# Recognizing a mixed surface: a nanobody against a DUF4325 protein

The site on this DUF4325 domain-containing protein from Bradyrhizobium sets proline, leucine and aromatic rings beside arginines, glutamates and serines. A binder must cover the nonpolar parts while leaving the polar groups with partners or access to water.

Target sequence: MTTVIDIGRDFSRTPGGRLISDGPFSGQLFRDRTLAPALKDAVARGEKVTVVLDGPRGYLSSFLEEAFGGLVRFRVFDQKQLSGALEIVARDPFYEPYKRLALRYISEAKPSAIAAG

Starting nanobody: EVQLVESGGGVVQPGGSLRLSCAASGSISSAIIMAWYRQAPGKQRELVALIFKDGSIDSADSVKGRFTISRVNAKDTVYLQMNSLRPEDTALYYCYMMRERGDNLLDYWGQGTLVTVSS

All structures and binding outcomes here are computed, with designs judged on their predicted interfaces and nothing measured. Numbering is sequential along each chain, not an antibody scheme. Target residues are labelled as such, and all others belong to the binder.

At the outset, CDR1 touches target P97 and L101, CDR2 faces target R100 and R104, and CDR3 reaches from target L60–S62 to target P97, Y98 and L101. Each variant is made from the running best and compared with it.

## I33V, F52D, E100R and L105E

With I33V, F52D, E100R and L105E, the modelled interface deteriorates sharply. No reliable pose emerges. F52 and L105 lie against target R104 and target Y98/L101 respectively, so acids here plausibly sacrifice nonpolar cover, though no single change can be blamed.

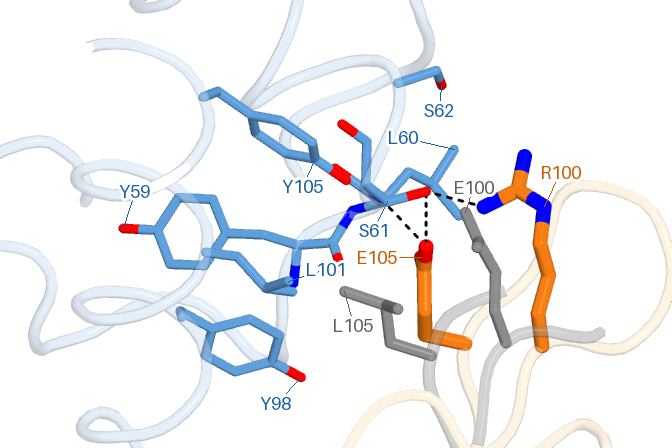
L105E and E100R near target S61, Y98 and L101, with old side chains gray, new ones orange and target residues blue. The close-ups each come from a single predicted structure, whose polar contacts are dashed; some don't hold up in repeat predictions, and the text doesn't count them.

## L50F and D58T

The CDR2 pair L50F and D58T ranks worse. F50 rests against target R100 as leucine does, but T58 only grazes the arginine with which D58 forms a salt bridge. Losing that pairing without replacement is a likely cost.

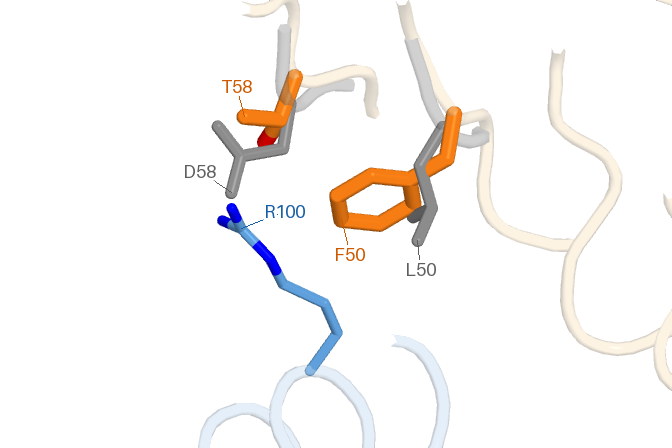
L50F and D58T beside target R100.

## L50K and D58E

L50K with D58E is predicted to bind far worse. The complex cannot be placed with confidence. Glutamate keeps the negative charge, but lysine may put a repelling cation where leucine meets target R100.

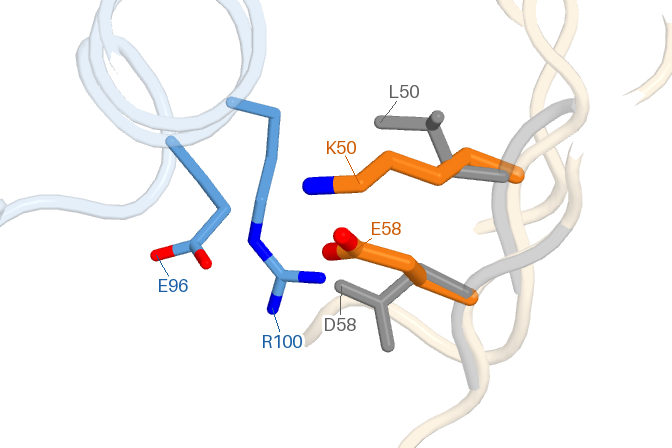
D58E and L50K near target E96 and R100, overlaid on the earlier pose.

## I33M, L50R, S56R and E100D

The predicted effect of I33M, L50R, S56R and E100D is strongly negative. No dependable pose is found. The new arginines replace residues touching target R100 and R104, so repulsion is a reasonable suspicion.

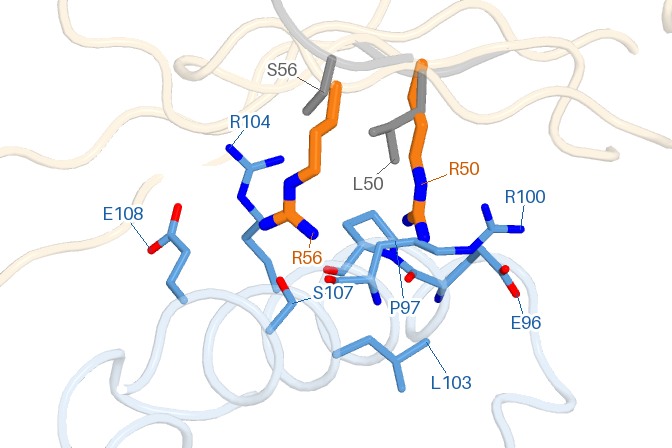
L50R and S56R near target R100 and R104, superimposed on the earlier pose.

## L50F, M98I, E100Q and L105F

Together, L50F, M98I, E100Q and L105F rank much worse. The binding geometry becomes uncertain. M98 and L105 both touch target Y98, and branching or a rigid ring might fit poorly there despite remaining hydrophobic.

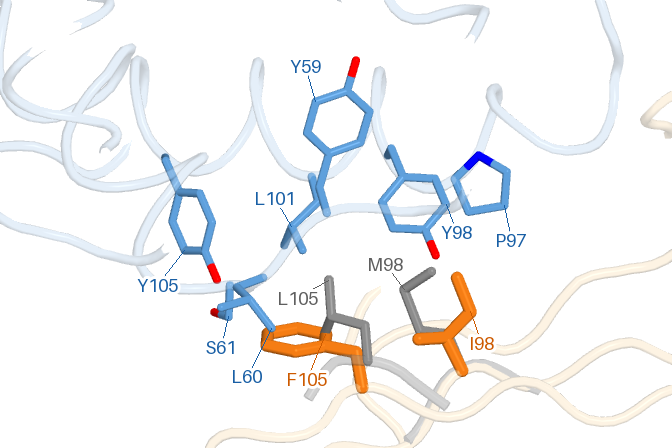
L105F and M98I around target P97, Y98 and L101, placed on the earlier pose.

## L50I and D54H

Under L50I and D54H, the modelled interface deteriorates. I50 maintains contact with target R100, whereas H54 has no lasting partner. The lost salt bridge to target R104 probably outweighs any relief from removing an acid near target E108.

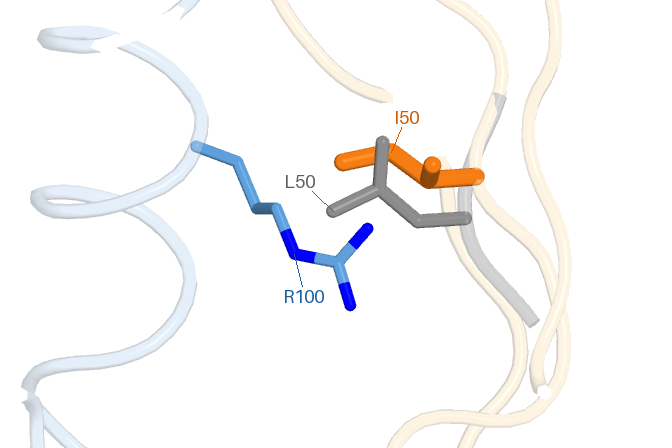
L50I beside target R100.

## F52V, D54Y, Y96H and D103G

The variant carrying F52V, D54Y, Y96H and D103G is predicted to bind much worse. Its pose is unresolved. It gives up the ring and the acid facing target R104, along with the aspartate side chain that hydrogen-bonds to the target S61–S62 segment. Any of these losses could matter.

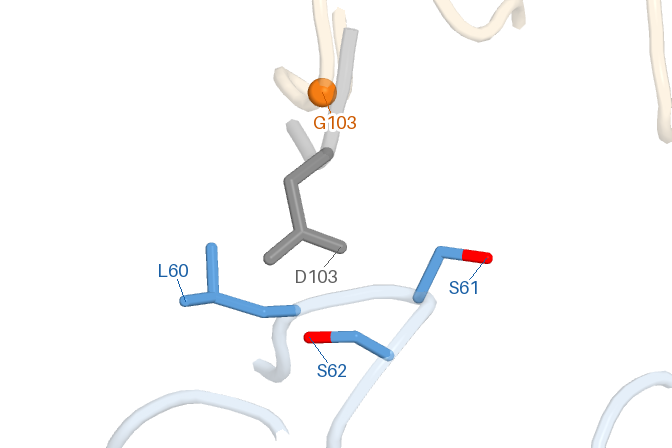
D103G by target L60, S61 and S62, overlaid on the earlier pose.

## E100R and D103L

E100R and D103L, both in CDR3, rank far worse. No trustworthy pose results. The original acids hydrogen-bond to target S61 and S62. Leucine's side chain cannot do this and arginine is chiefly a donor, suggesting that these serines need an acceptor.

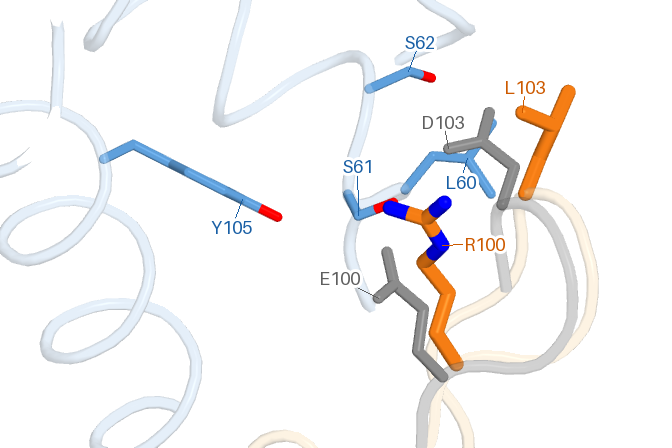
D103L and E100R near target L60, S61 and S62.

## S56N, D58Y, M98L and N104L

With S56N, D58Y, M98L and N104L, the modelled interface improves, and all four changes enter the running best. Y58 replaces the salt bridge to target R100 with a hydrogen bond and packing. Arginine has a flat head and an aliphatic stem, so a tyrosine that offers both polarity and surface may suit it well.

N56 trades a hydrogen bond for packing against target R104, and D103 gains hydrogen bonding to target S61. L98 touches target P97 and Y98 more lightly than methionine, while position 104 still only skims target L60. The credit cannot be divided among the changes.

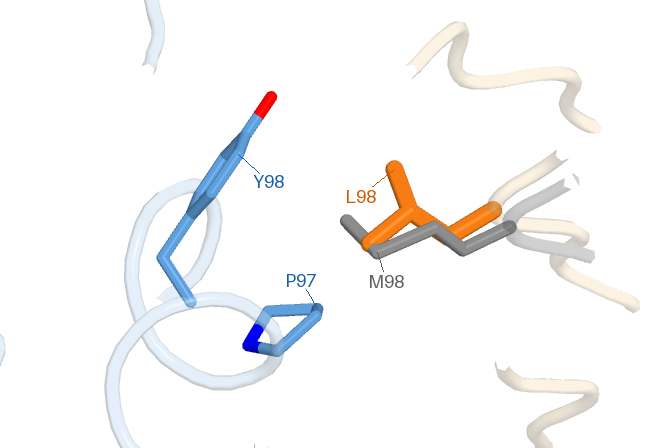
M98L beside target P97 and Y98.

## F52A, N56S, Y58E and L105K

F52A, N56S, Y58E and L105K have a large negative predicted effect. The model settles on no clear pose. In the running best, F52 spans target R100, L101 and R104, which alanine is too small to do. Lysine also brings charge to the nonpolar contact with target Y98 and L101.

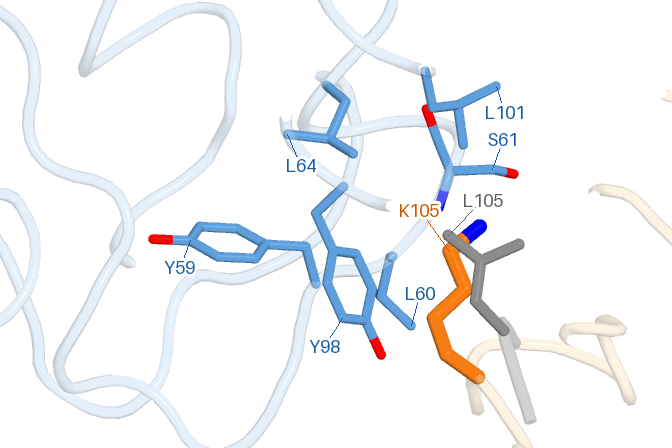
L105K near target S61, Y98 and L101, placed on the earlier pose.

## L50E and D54Q

Combining L50E with D54Q ranks far worse. No credible pose remains. An acid near target R100 might seem attractive, but it replaces a packing leucine, while neutral glutamine cannot keep the salt bridge to target R104.

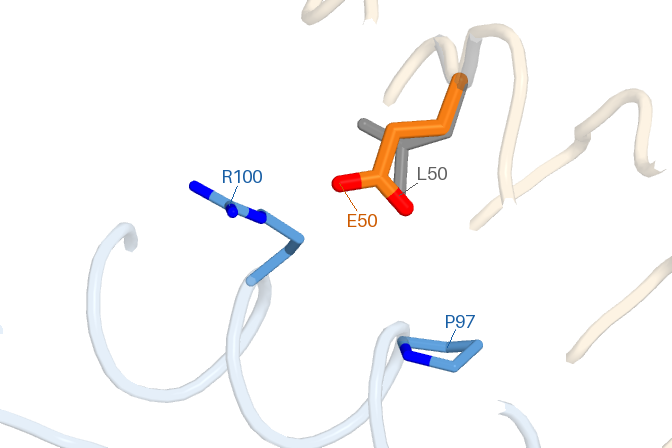
L50E near target P97 and R100, superimposed on the earlier pose.

## I32E, N56S, L106I and D107Q

For I32E, N56S, L106I and D107Q, the modelled interface deteriorates greatly. S56 regains its hydrogen bond to target R104, and Q107 gains packing on target F94 and a hydrogen bond to target Y98. Position 106 stays out of steady contact. However, E32 largely loses isoleucine's contact with target L101, and D103 no longer packs against target S62. These losses may outweigh the gains.

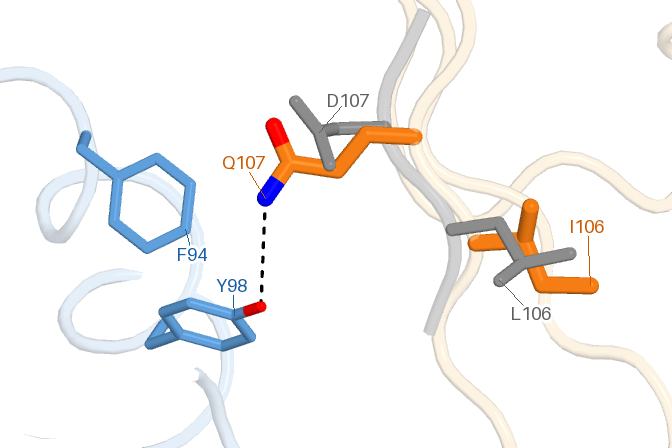
D107Q and L106I with target F94 and Y98.

## F52Q, N56D, E100H and D103L

F52Q, N56D, E100H and D103L are together predicted to bind far worse. The pose is indeterminate. Removing the ring over the target's arginines and the aspartate at its serines probably weakens both sides of the interface.

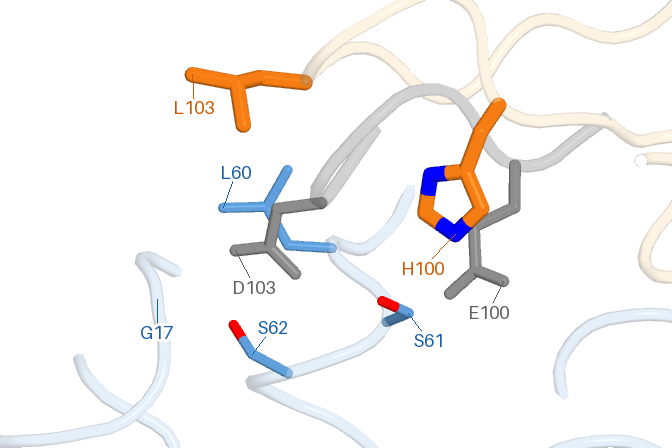
D103L and E100H near target L60, S61 and S62, overlaid on the earlier pose.

## D54F, N56E, L104Y and L105N

The set D54F, N56E, L104Y and L105N ranks much worse. E56 takes over the salt bridge to target R104, F54 finds no steady partner, and Y104 remains marginal. N105 exchanges leucine's packing for hydrogen bonds to target Y98 and the backbone of target Y59. Meanwhile Y96 loses target P97, and D103 loses its backbone-to-backbone bond with target S61. The new bonds seem not to compensate for this rearrangement.

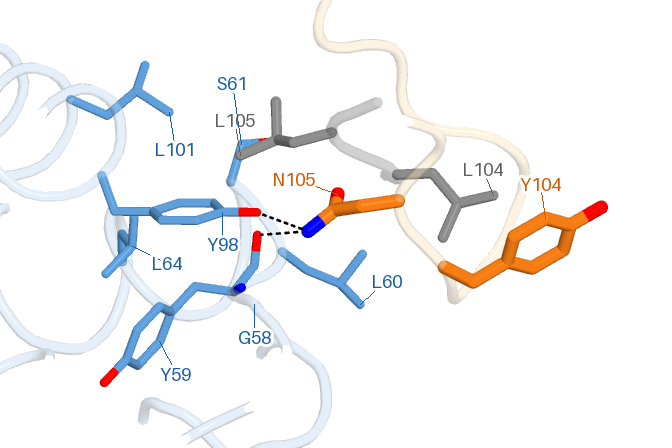
L105N and L104Y near target Y59, L60, Y98 and L101.

## L50Y and F52W

The predicted effect of L50Y and F52W is strongly negative. No pose is well supported. Both changes enlarge side chains that already touch target R100, so crowding is a plausible cause.

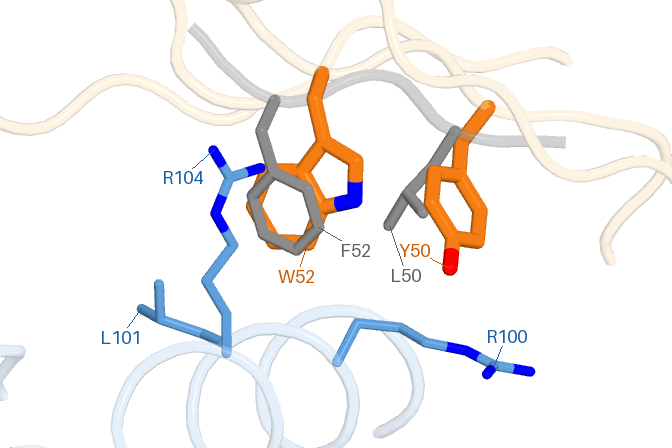
F52W and L50Y against target R100, L101 and R104, placed on the earlier pose.

## E100Q and D107P

E100Q with D107P is predicted to bind better, and both changes join the running best. Q100 preserves the hydrogen bond to target S61, so that bond needs no charge. P107 sits against target F94, which aspartate hardly reaches, and proline rings often pair well with aromatic ones. L98 now packs against target Y98, although D103 loses some bonding to target S61. Added nonpolar contact may explain the gain, but neither change is tested alone.

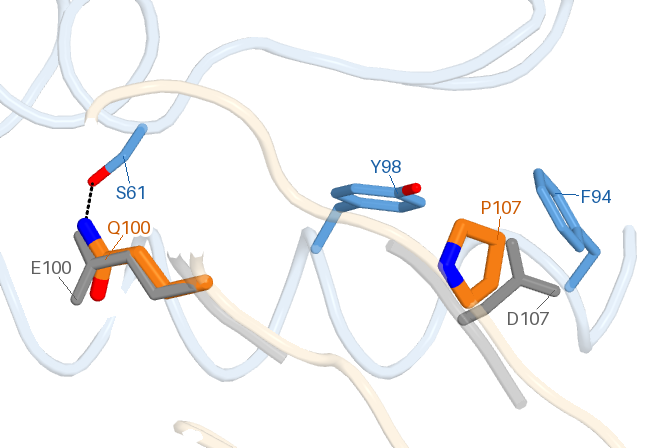
E100Q and D107P with target S61, F94 and Y98.

## L98G and L104I

After L98G and L104I, the modelled interface deteriorates severely. The binder has no confident placement. Position 104 only brushes target L60, making glycine the likelier cause: it removes the side chain against target Y98 and may loosen CDR3.

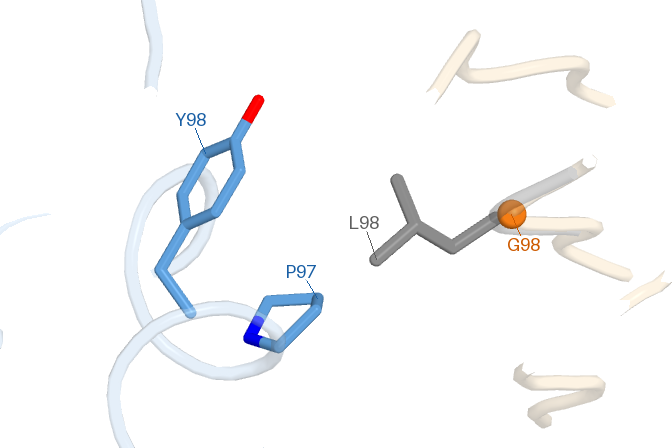
L98G beside target P97 and Y98, superimposed on the earlier pose.

## L98Y, L104F, L105Y and P107M

L98Y, L104F, L105Y and P107M rank far worse as a group. The binder's Y98 adds hydrogen bonds to the target backbone, but its Y105 leaves target Y98 and L101 for target R57–L60. F104 stays peripheral, M107 loses target F94, and D103 loses its bonds to the backbone of target S61. The larger rings appear to rearrange CDR3 at the expense of established contacts.

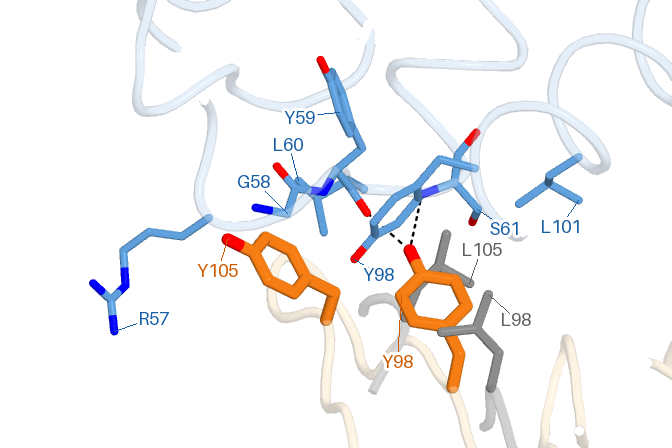
L105Y and L98Y among target R57–S61, Y98 and L101.

## Y96H and P107K

Y96H with P107K is predicted to bind much worse. H96 retains little of tyrosine's contact with target P97. K107 packs against target Y98 and hydrogen-bonds to the backbone of target F94, but proline's packing on that residue is gone, as is the contact between L98 and target Y98. Thinner nonpolar cover is the probable cost.

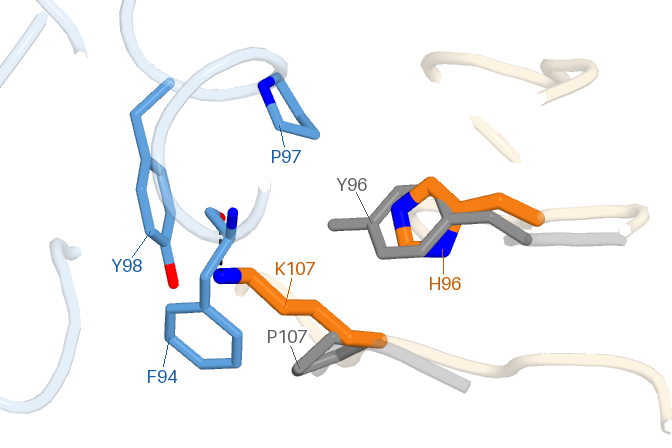
P107K and Y96H near target F94, P97 and Y98.

## The overall best design

The best design carries S56N, D58Y, M98L, E100Q, N104L and D107P. It ranks far better than the start, with a confidently predicted interface.

Final sequence: EVQLVESGGGVVQPGGSLRLSCAASGSISSAIIMAWYRQAPGKQRELVALIFKDGNIYSADSVKGRFTISRVNAKDTVYLQMNSLRPEDTALYYCYMLRQRGDLLLPYWGQGTLVTVSS

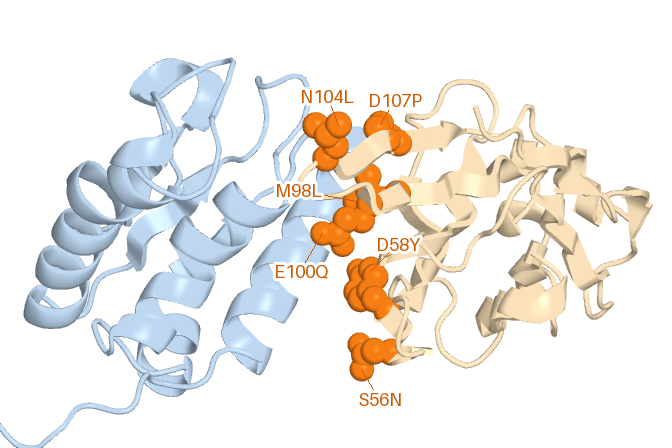
The final complex, with the target pale blue, the binder pale orange and side chains that differ from the start as orange spheres.

## What this target wants

The predictions favor close nonpolar cover of the target's helical face: I32 on target L101, I33 and Y96 on target P97, leucines at 98 and 105 on target Y98, and P107 on target F94. Framework residues Y37, Q44 and L47 extend the contact over target P93, E96 and P97.

Around target R100 and R104, they favor packing as well as polarity, with L50, F52, N56 and Y58 supplying surface and D54 a salt bridge. At target S61 and S62, they favor the hydrogen bonds of D103, supported by Q100, which can be neutral.

They disfavor charge at 32, 50 and 105, larger rings at 50, 98 and 105, and replacing F52, D54 or D103. Because every variant combines changes, these preferences are inferences. Across the series, new hydrogen bonds tend not to help the modelled interface when established packing is lost with them.